# Designing a minibinder against a Mycolicibacterium anti-sigma factor antagonist

The target was an anti-sigma factor antagonist from Mycolicibacterium.

Target sequence: MNVDVTINGDDLTAIIQVTGDLAYGSTDVFVRAVADLTARARGLRHLRVDMAALRFFDSAGLASLLTAHSQAVAAGMELHLDNRPAQLNRVLDITGMQKLFAAG

Starting minibinder: SPMRLFFYVLKNIDRTLKKKREELRRADSNSEEKEELKKDIAEIKKIRRGIIRYMRRNGGGDFFFFFPPPA

Predicted starting complex, target first:
Amino acid sequence: MNVDVTINGDDLTAIIQVTGDLAYGSTDVFVRAVADLTARARGLRHLRVDMAALRFFDSAGLASLLTAHSQAVAAGMELHLDNRPAQLNRVLDITGMQKLFAAG
Amino acid sequence: SPMRLFFYVLKNIDRTLKKKREELRRADSNSEEKEELKKDIAEIKKIRRGIIRYMRRNGGGDFFFFFPPPA
């Protein structure tokens, strides 16, 4: 699991690109990256999780997205899940989590 | 609060399971539709268990869940 963070101050947006697995044993990398970003971000309004390079996720990965949602909201940011794989879209739909993310 | 979001998600999962079980009961003897519903139910149950396990391992306080397994 790798994360790459990019900040576009013109759009008040941070982008976290996730690569590999968002799953049991690797969710702490993702959750820490969001926590570090929200701790140092000032004036950002959007946090975009770019999932184009995501290869695998499980229920721990899904639950970590709820944690990230709470972290973003606490920092005044709206969380977006971009480039979601079809399997994740199905899971978000049946769990009702699509309504929590702006780019549903 | 993260706890409110977890409860919201679990409630929606349980609603989805109930609906799929009712569909399974009403499904014709067409084994293809019935097998797809069984697979869906099994997958959703795995998701539910994983979310609860994650919450228990990473919970930040005492809370008590009664989530009986779906029948």

All structures and binding effects described here were predicted by computer, and none was measured in an experiment.

## The contacts with target M97 and R90

The first candidate was V9T+D40F. In the binder's first helix, V9 lay against target L66 and M97, while D40, in the second helix, formed a salt bridge with target R90. The pair was predicted to diminish binding greatly, and the model could no longer place the binder reliably. Threonine puts a hydroxyl into a greasy contact, and phenylalanine cannot pair with a positive charge as aspartate does, so either could have been responsible.

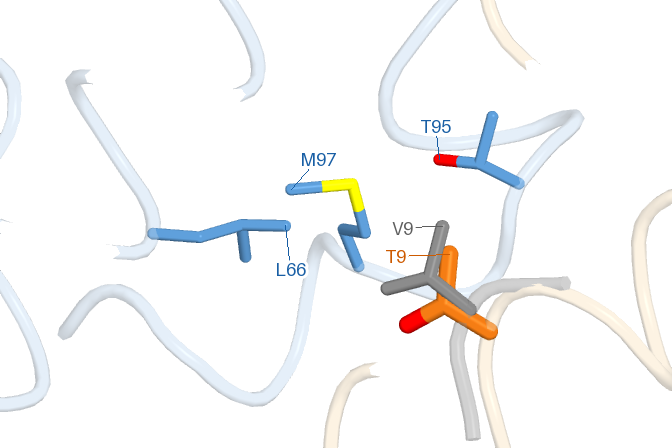
V9T near target L66, T95 and M97, with the old side chain in gray, the new one in orange and target residues in blue. Throughout, dashed lines are the polar contacts of just the one model drawn; the text counts only contacts that most of the models share.

D40W+E43Q replaced two acids on the second helix, both salt-bridged to target R90. This candidate was less likely to bind, by the model, and its docking was uncertain. Removing both negative charges may have left that arginine without a good partner, although the bulk of tryptophan could also have mattered.

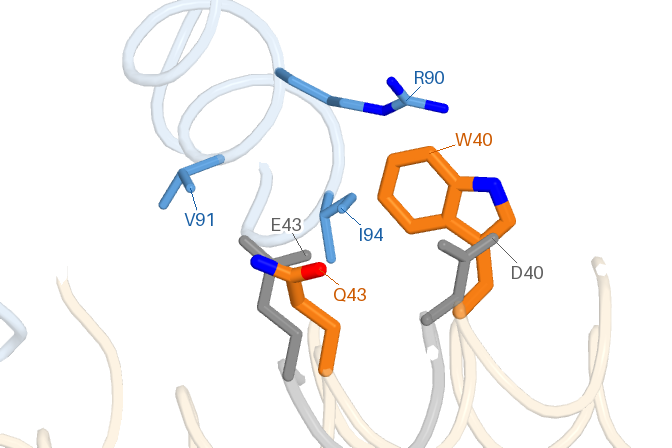
D40W+E43Q beside target R90, V91 and I94.

## The second helix near target S59

In I13M+K46D+I47R+R53K, the original I13 rested on target T95 and I47 on target V91, while K46 and R53 only grazed target S59 and Y24, respectively. Predicted affinity decreased sharply, and no dependable binding mode emerged. A long, charged arginine on a mostly hydrophobic patch was a plausible culprit, but it was not tested alone.

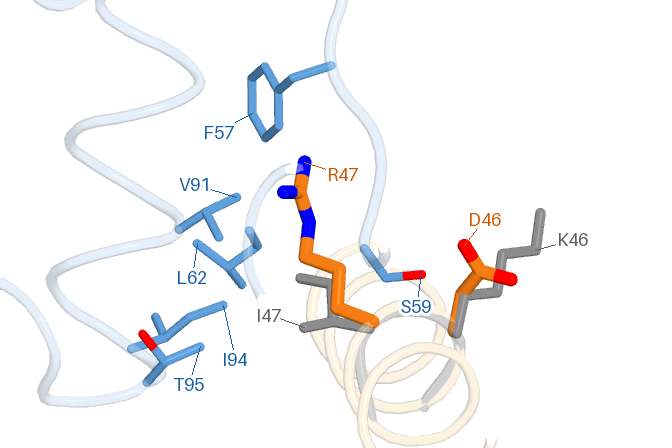
I47R and K46D overlaid on the earlier design's pose, near target S59, L62, V91, I94 and T95.

K39E+K46D reversed two charges on the second helix. K39 had no lasting contact with the target, and K46 just brushed target S59. The combination was predicted to boost binding and became the working design. Neither acid gained a contact, so the interface gave no direct explanation, though a more negative surface may have suited the region around target R90. The result also made K46D an unlikely sole cause of the previous loss.

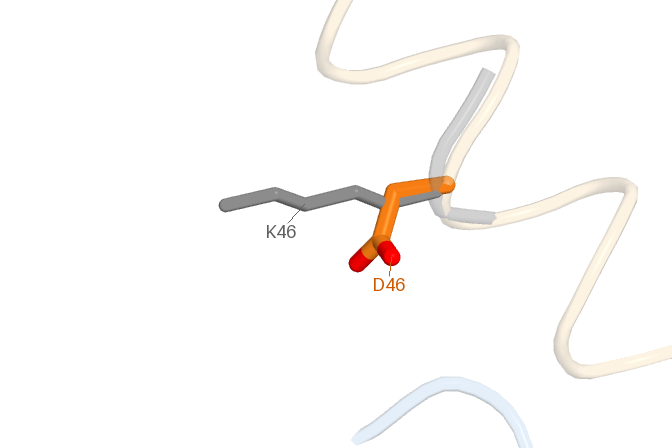
K46D, with no target residue close enough to be drawn.

## The first helix along target L66, H69 and L100

L5Q+F6Y+G50H+R57F touched both helices. L5 sat against target H69 and S70, and F6 against target A63 and L66; G50 skimmed target S59, and R57 hydrogen-bonded to and lay along target Y24. The candidate was far inferior by the score, with no trustworthy placement. Adding polar groups at binder positions 5 and 6 may have spoiled hydrophobic packing, and histidine needs room that glycine does not.

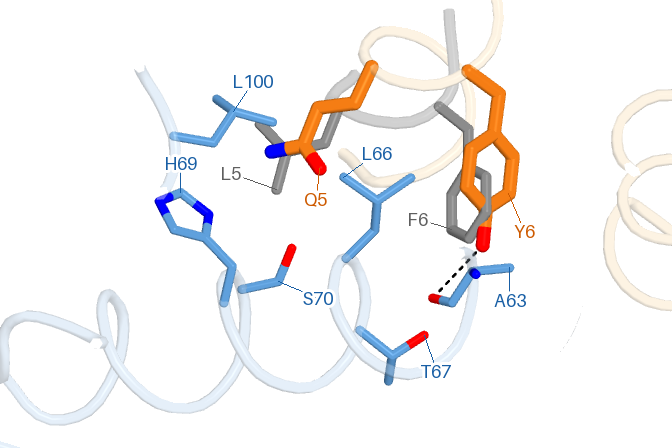
L5Q and F6Y near target A63, L66, H69, S70 and L100.

Next came S1Q+Y8N+N12Y+I44Y. S1, at the binder's tip, hardly reached target S70, whereas Y8, N12 and I44 leaned on target L100, G96 and I94, respectively. The set was predicted to be very harmful, and the binder's position became uncertain. One possible reason was crowding, since two large rings were introduced beside the target's I94 to G96 stretch.

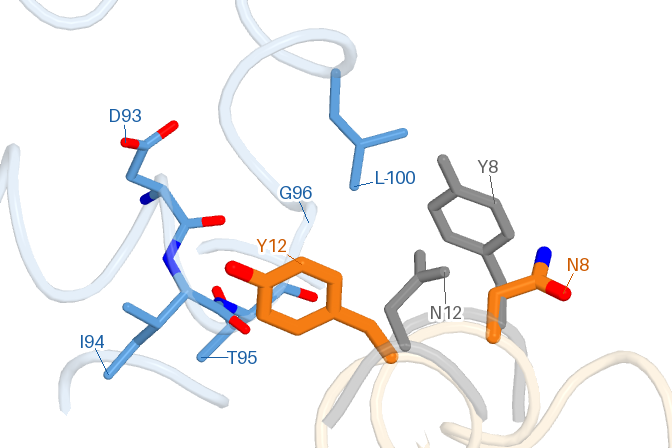
N12Y and Y8N overlaid on the earlier design's pose, near target I94, T95, G96 and L100.

L5H+F6Y+I13Q+E43F altered the side chains facing target H69 and S70 (L5), A63 and L66 (F6), and T95 (I13), along with E43's salt bridge to target R90. By the model, this candidate was less likely to bind, and it found no convincing docked arrangement. All three first-helix mutations added polarity to the contact face, which may have made that face less favorable to bury.

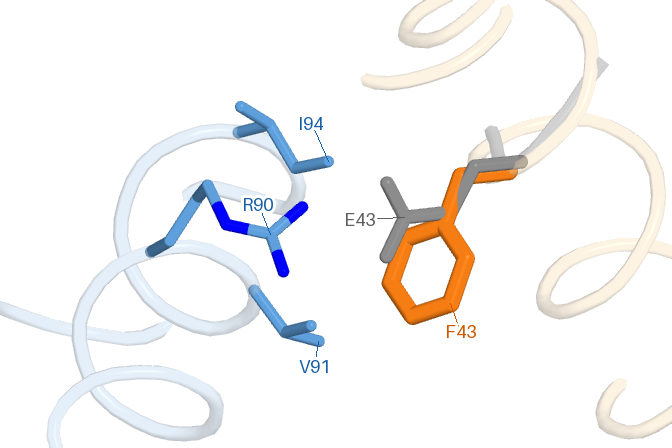
E43F overlaid on the earlier design's pose, beside target R90, V91 and I94.

In L5K+Y8F+I51V+R57N, L5 again gave up its place against target H69 and S70. Y8 had rested on target L100, I51 had lightly touched target S59, L62 and A63, and R57 had hydrogen-bonded to target Y24. Predicted affinity decreased steeply, leaving no reliable complex to inspect. Lysine was the third polar replacement for L5 to appear in a poorer candidate, which suggested a need for hydrophobicity there, though each came with other mutations.

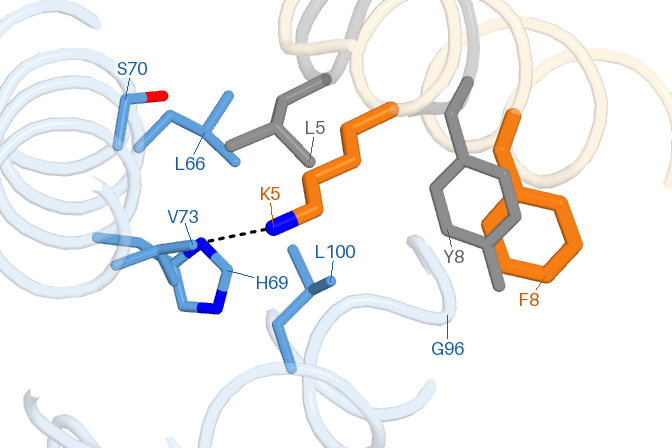
L5K and Y8F near target L66, H69, S70 and L100.

## The edge by target Y24, S64 and S70

Y54T+R57K changed the far end of the second helix. Y54 covered target A60, A63 and S64, and R57 held its hydrogen bond to target Y24. The pair was predicted to diminish binding. T54 reached only target A63, and K57 made no persistent contact. A small threonine probably could not replace the broad surface of the ring, although the lost hydrogen bond may have contributed.

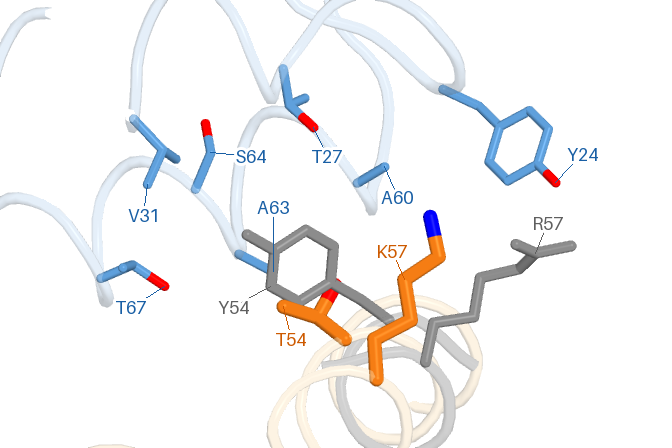
Y54T+R57K near target Y24, A60, A63, S64 and T67.

P2A+R53K replaced a proline lying on target S70 and an arginine that had no steady partner. It was predicted to be harmless but no better, so the working design was retained. The backbone of A2 hydrogen-bonded to target S70 and K53 settled against target Y24, while binder N12 lost touch with target G96. These small shifts may have offset one another.

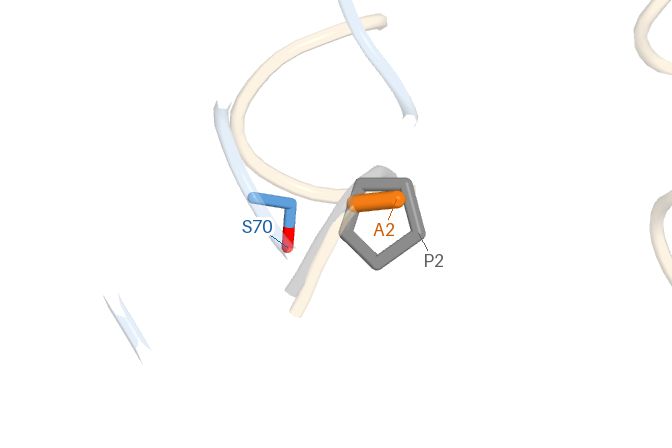
P2A beside target S70.

## The patch around target I94 and T95

P2E+T16R+E43I+I44L spanned the interface. P2 touched target S70, T16 hydrogen-bonded to the backbone of target I94, E43 paired with target R90, and I44 lay on target I94. Predicted affinity increased greatly, and all four mutations entered the working design.

E2 hydrogen-bonded to target T67 and, through its backbone, to target S70. R16 reached the backbone of target D93 and I94 and lay across target T95. I43 covered target V91 and I94, and L44 covered target I94 and T95. Binder E39 now formed a salt bridge with target R90, although binder N12, I13 and Y54 lost contacts with target G96, T95 and A60, respectively. A likely reading was that position 43 could supply hydrophobic packing while neighboring acids served the arginine, but no single mutation could be credited.

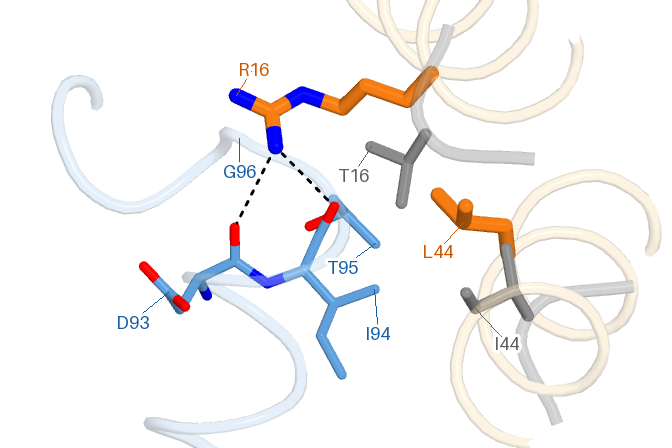
T16R and I44L beside target D93, I94, T95 and G96.

N12H+R16Y+D40V+L44F changed the same region. N12 hydrogen-bonded to the backbone of target T95, and R16 to that of target D93 and I94. D40 paired with target R90 and touched target I94, while L44 sat on target I94 and T95. The candidate was much less likely to bind, by the model, and could not be docked with confidence. Rings may have fitted this exposed backbone poorly, and valine removed a charge partner for the arginine.

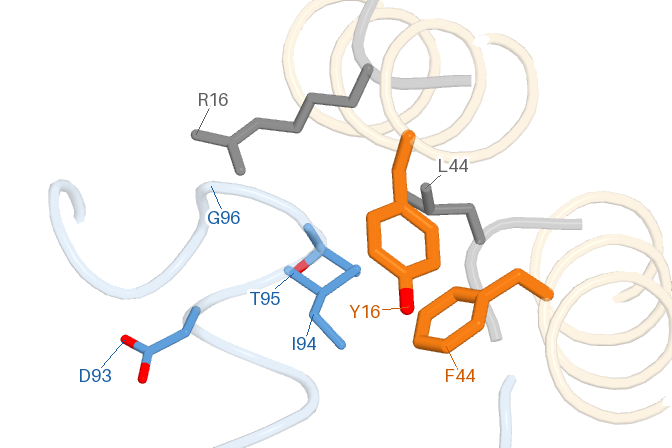
R16Y and L44F beside target D93, I94, T95 and G96.

## The surface around target L62 and L66

L5I+I51W kept both positions hydrophobic. L5 now nestled among target L66, H69 and L100, and I51 made glancing contact with target A63 and L66. The pair was predicted to be strongly harmful, and the binding mode became unclear. Shape probably mattered, since isoleucine branches closer to the backbone than leucine and tryptophan demands far more space than isoleucine.

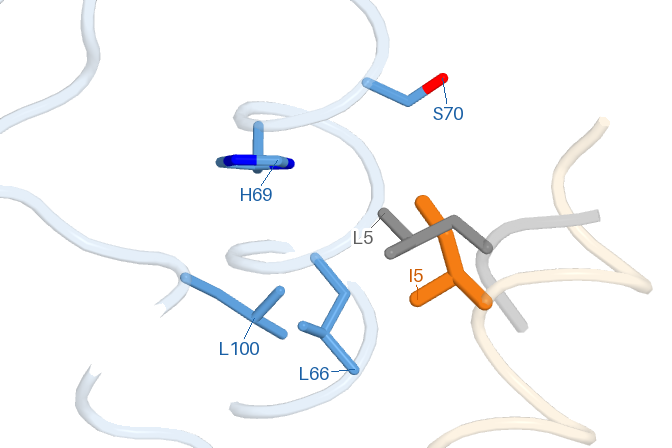
L5I among target L66, H69, S70 and L100.

In M3R+D28R+I47A+R57K, binder M3 and D28 had no regular contact with the target. I47 pressed against target S59, L62, V91 and T95, and R57 only grazed target Y24. This candidate was superior by the score and was carried forward.

A47 made just faint contact with target S59, L62 and T95, K57 brushed target D28, and neither new arginine engaged the target. Elsewhere, binder I13 regained target T95, I43 reached target R90, and I51 closed onto target A63. The smaller alanine may have let the helices seat more snugly, though its effect was not isolated. R57K's presence here also pointed toward Y54T as the likelier cause of that pair's earlier loss.

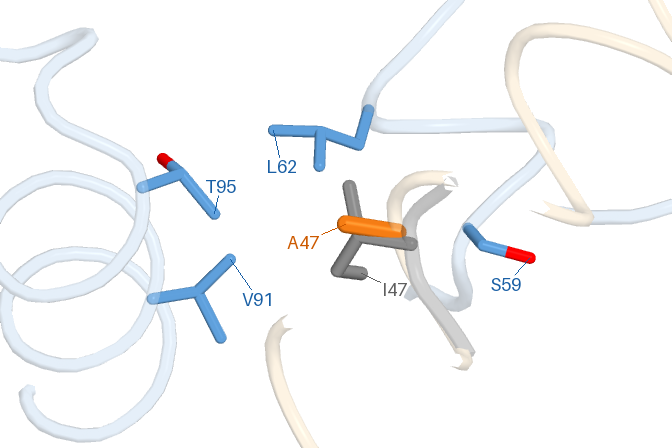
I47A near target S59, L62, V91 and T95.

## The rim from target T67 to K99, and the binder's outer surface

E2M+A27S replaced a glutamate that touched target T67 and S70 and hydrogen-bonded to the former, plus a loop alanine with no steady target contact. Predicted affinity was essentially unchanged, and the mutations were not kept. M2 lay on the same residues and made a backbone hydrogen bond to target S70, while binder F6 lost contact with target A63. The glutamate's side-chain hydrogen bond therefore seemed dispensable.

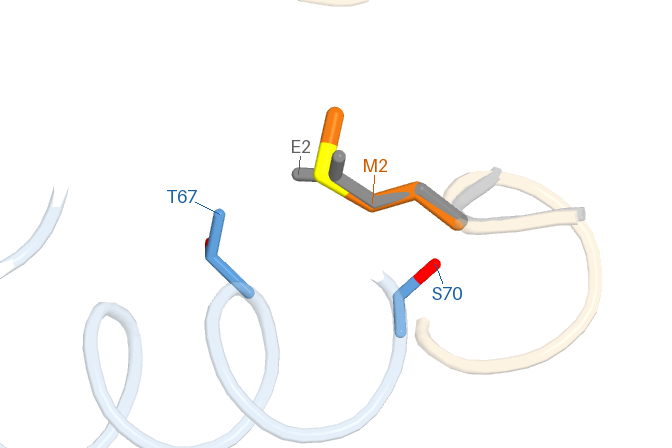
E2M beside target T67 and S70.

Y8Q+R16K+D46E+I51L followed. Y8 hydrogen-bonded to target K99, and R16 to the backbone of target I94 while resting on target T95. D46 skimmed target S59, and I51 met target A63 and L66. The candidate was about equal by the score, leaving the working design in place. Q8 lost its partner, K16 kept only the packing, and binder N12 lost its hydrogen bond to target T95. In return, E46 hydrogen-bonded to target S59 and L51 added target L62, so gains may have balanced losses.

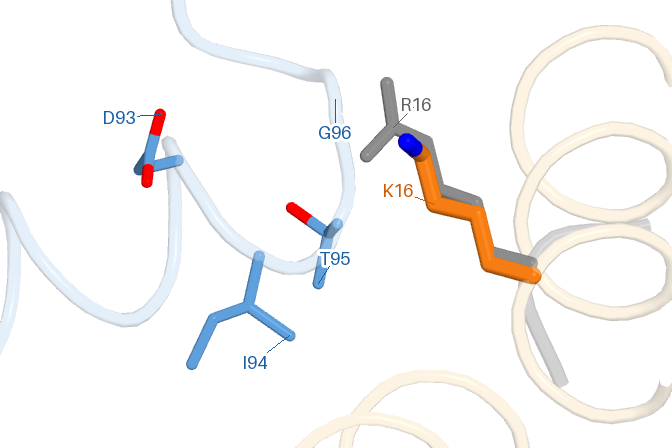
R16K beside target D93, I94, T95 and G96.

F6W+Y8W+L44M+Y54L altered four contacting side chains. F6 lay on target A63 and L66, Y8 bonded to target K99, and L44 covered target I94 and T95. Y54 spanned target A63, S64 and T67, with a hydrogen bond to the last. The set was predicted to diminish binding severely. Although W8 lay against target K99 and L100, W6 scarcely reached target T67, M44 kept only target I94, and L54 kept only target A63. Binder R16 also lost its hydrogen bond. The loss probably reflected looser packing along both helices.

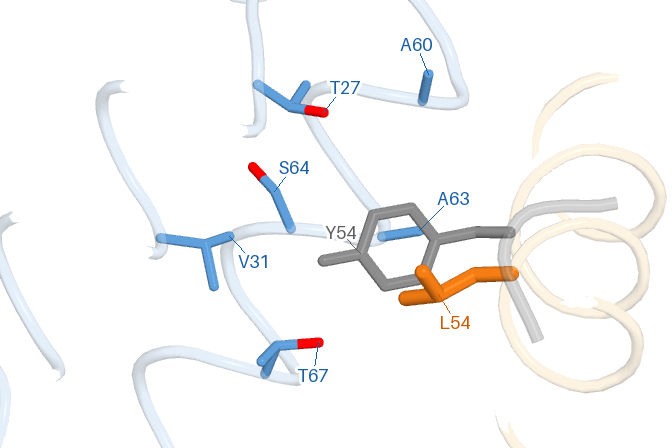
Y54L near target A60, A63, S64 and T67.

A27S+F63A changed a loop residue and one in the binder's third helix, neither in sustained contact with the target. The pair was predicted to be harmless, without benefit, and was not adopted. Both new residues also stayed off the interface, which probably explained the lack of effect.

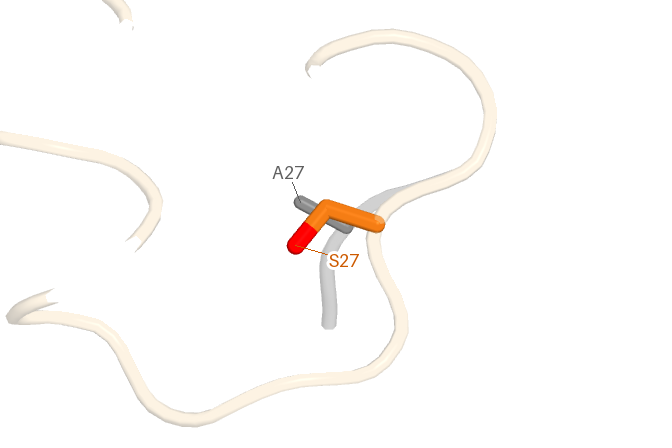
A27S, with no target residue close enough to be drawn.

## What the target wants from a binder

The best design overall was the candidate that added M3R+D28R+I47A+R57K to the earlier K39E+K46D and P2E+T16R+E43I+I44L. It was far superior to the start by the score, and its interface was modelled with confidence.

Best design: SERRLFFYVLKNIDRRLKKKREELRRARSNSEEKEELKEDIAILKDARRGIIRYMRKNGGGDFFFFFPPPA

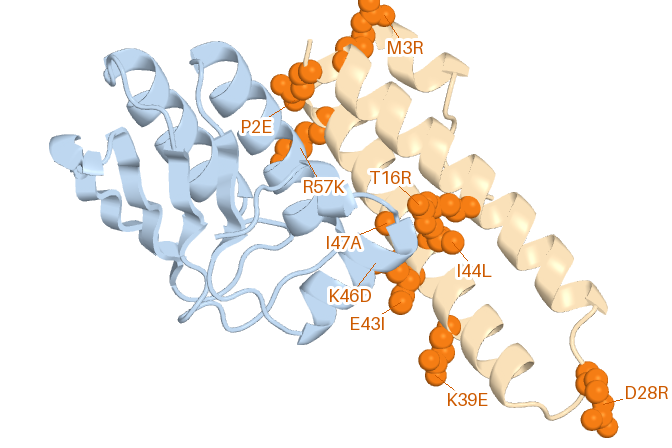
The whole final complex, with the target in pale blue, the binder in pale orange and side chains that differ from the start as orange spheres.

The predictions favored a closely fitted hydrophobic face on two helices. On the first, binder L5, F6, V9 and I13 covered target A63, L66, H69, T95, M97 and L100. On the second, medium aliphatic side chains at 43 and 44 suited target V91, I94 and T95, with a small residue at 47, isoleucine or leucine at 51, and tyrosine at 54 over target A63, S64 and T67.

Around that face, they favored acids at binder 39 and 40 for target R90, and a long basic residue at 16 by target I94 and T95. The hydrogen bonds from binder E2, Y8 and N12 appeared more negotiable.

The predictions argued against polar groups at binder 5, 6, 9 and 13, any replacement tried for L5 or D40, arginine at 47, large rings at 12, 44 or 51, and smaller residues at 54. Because every candidate combined mutations, these preferences remained inferences about individual positions.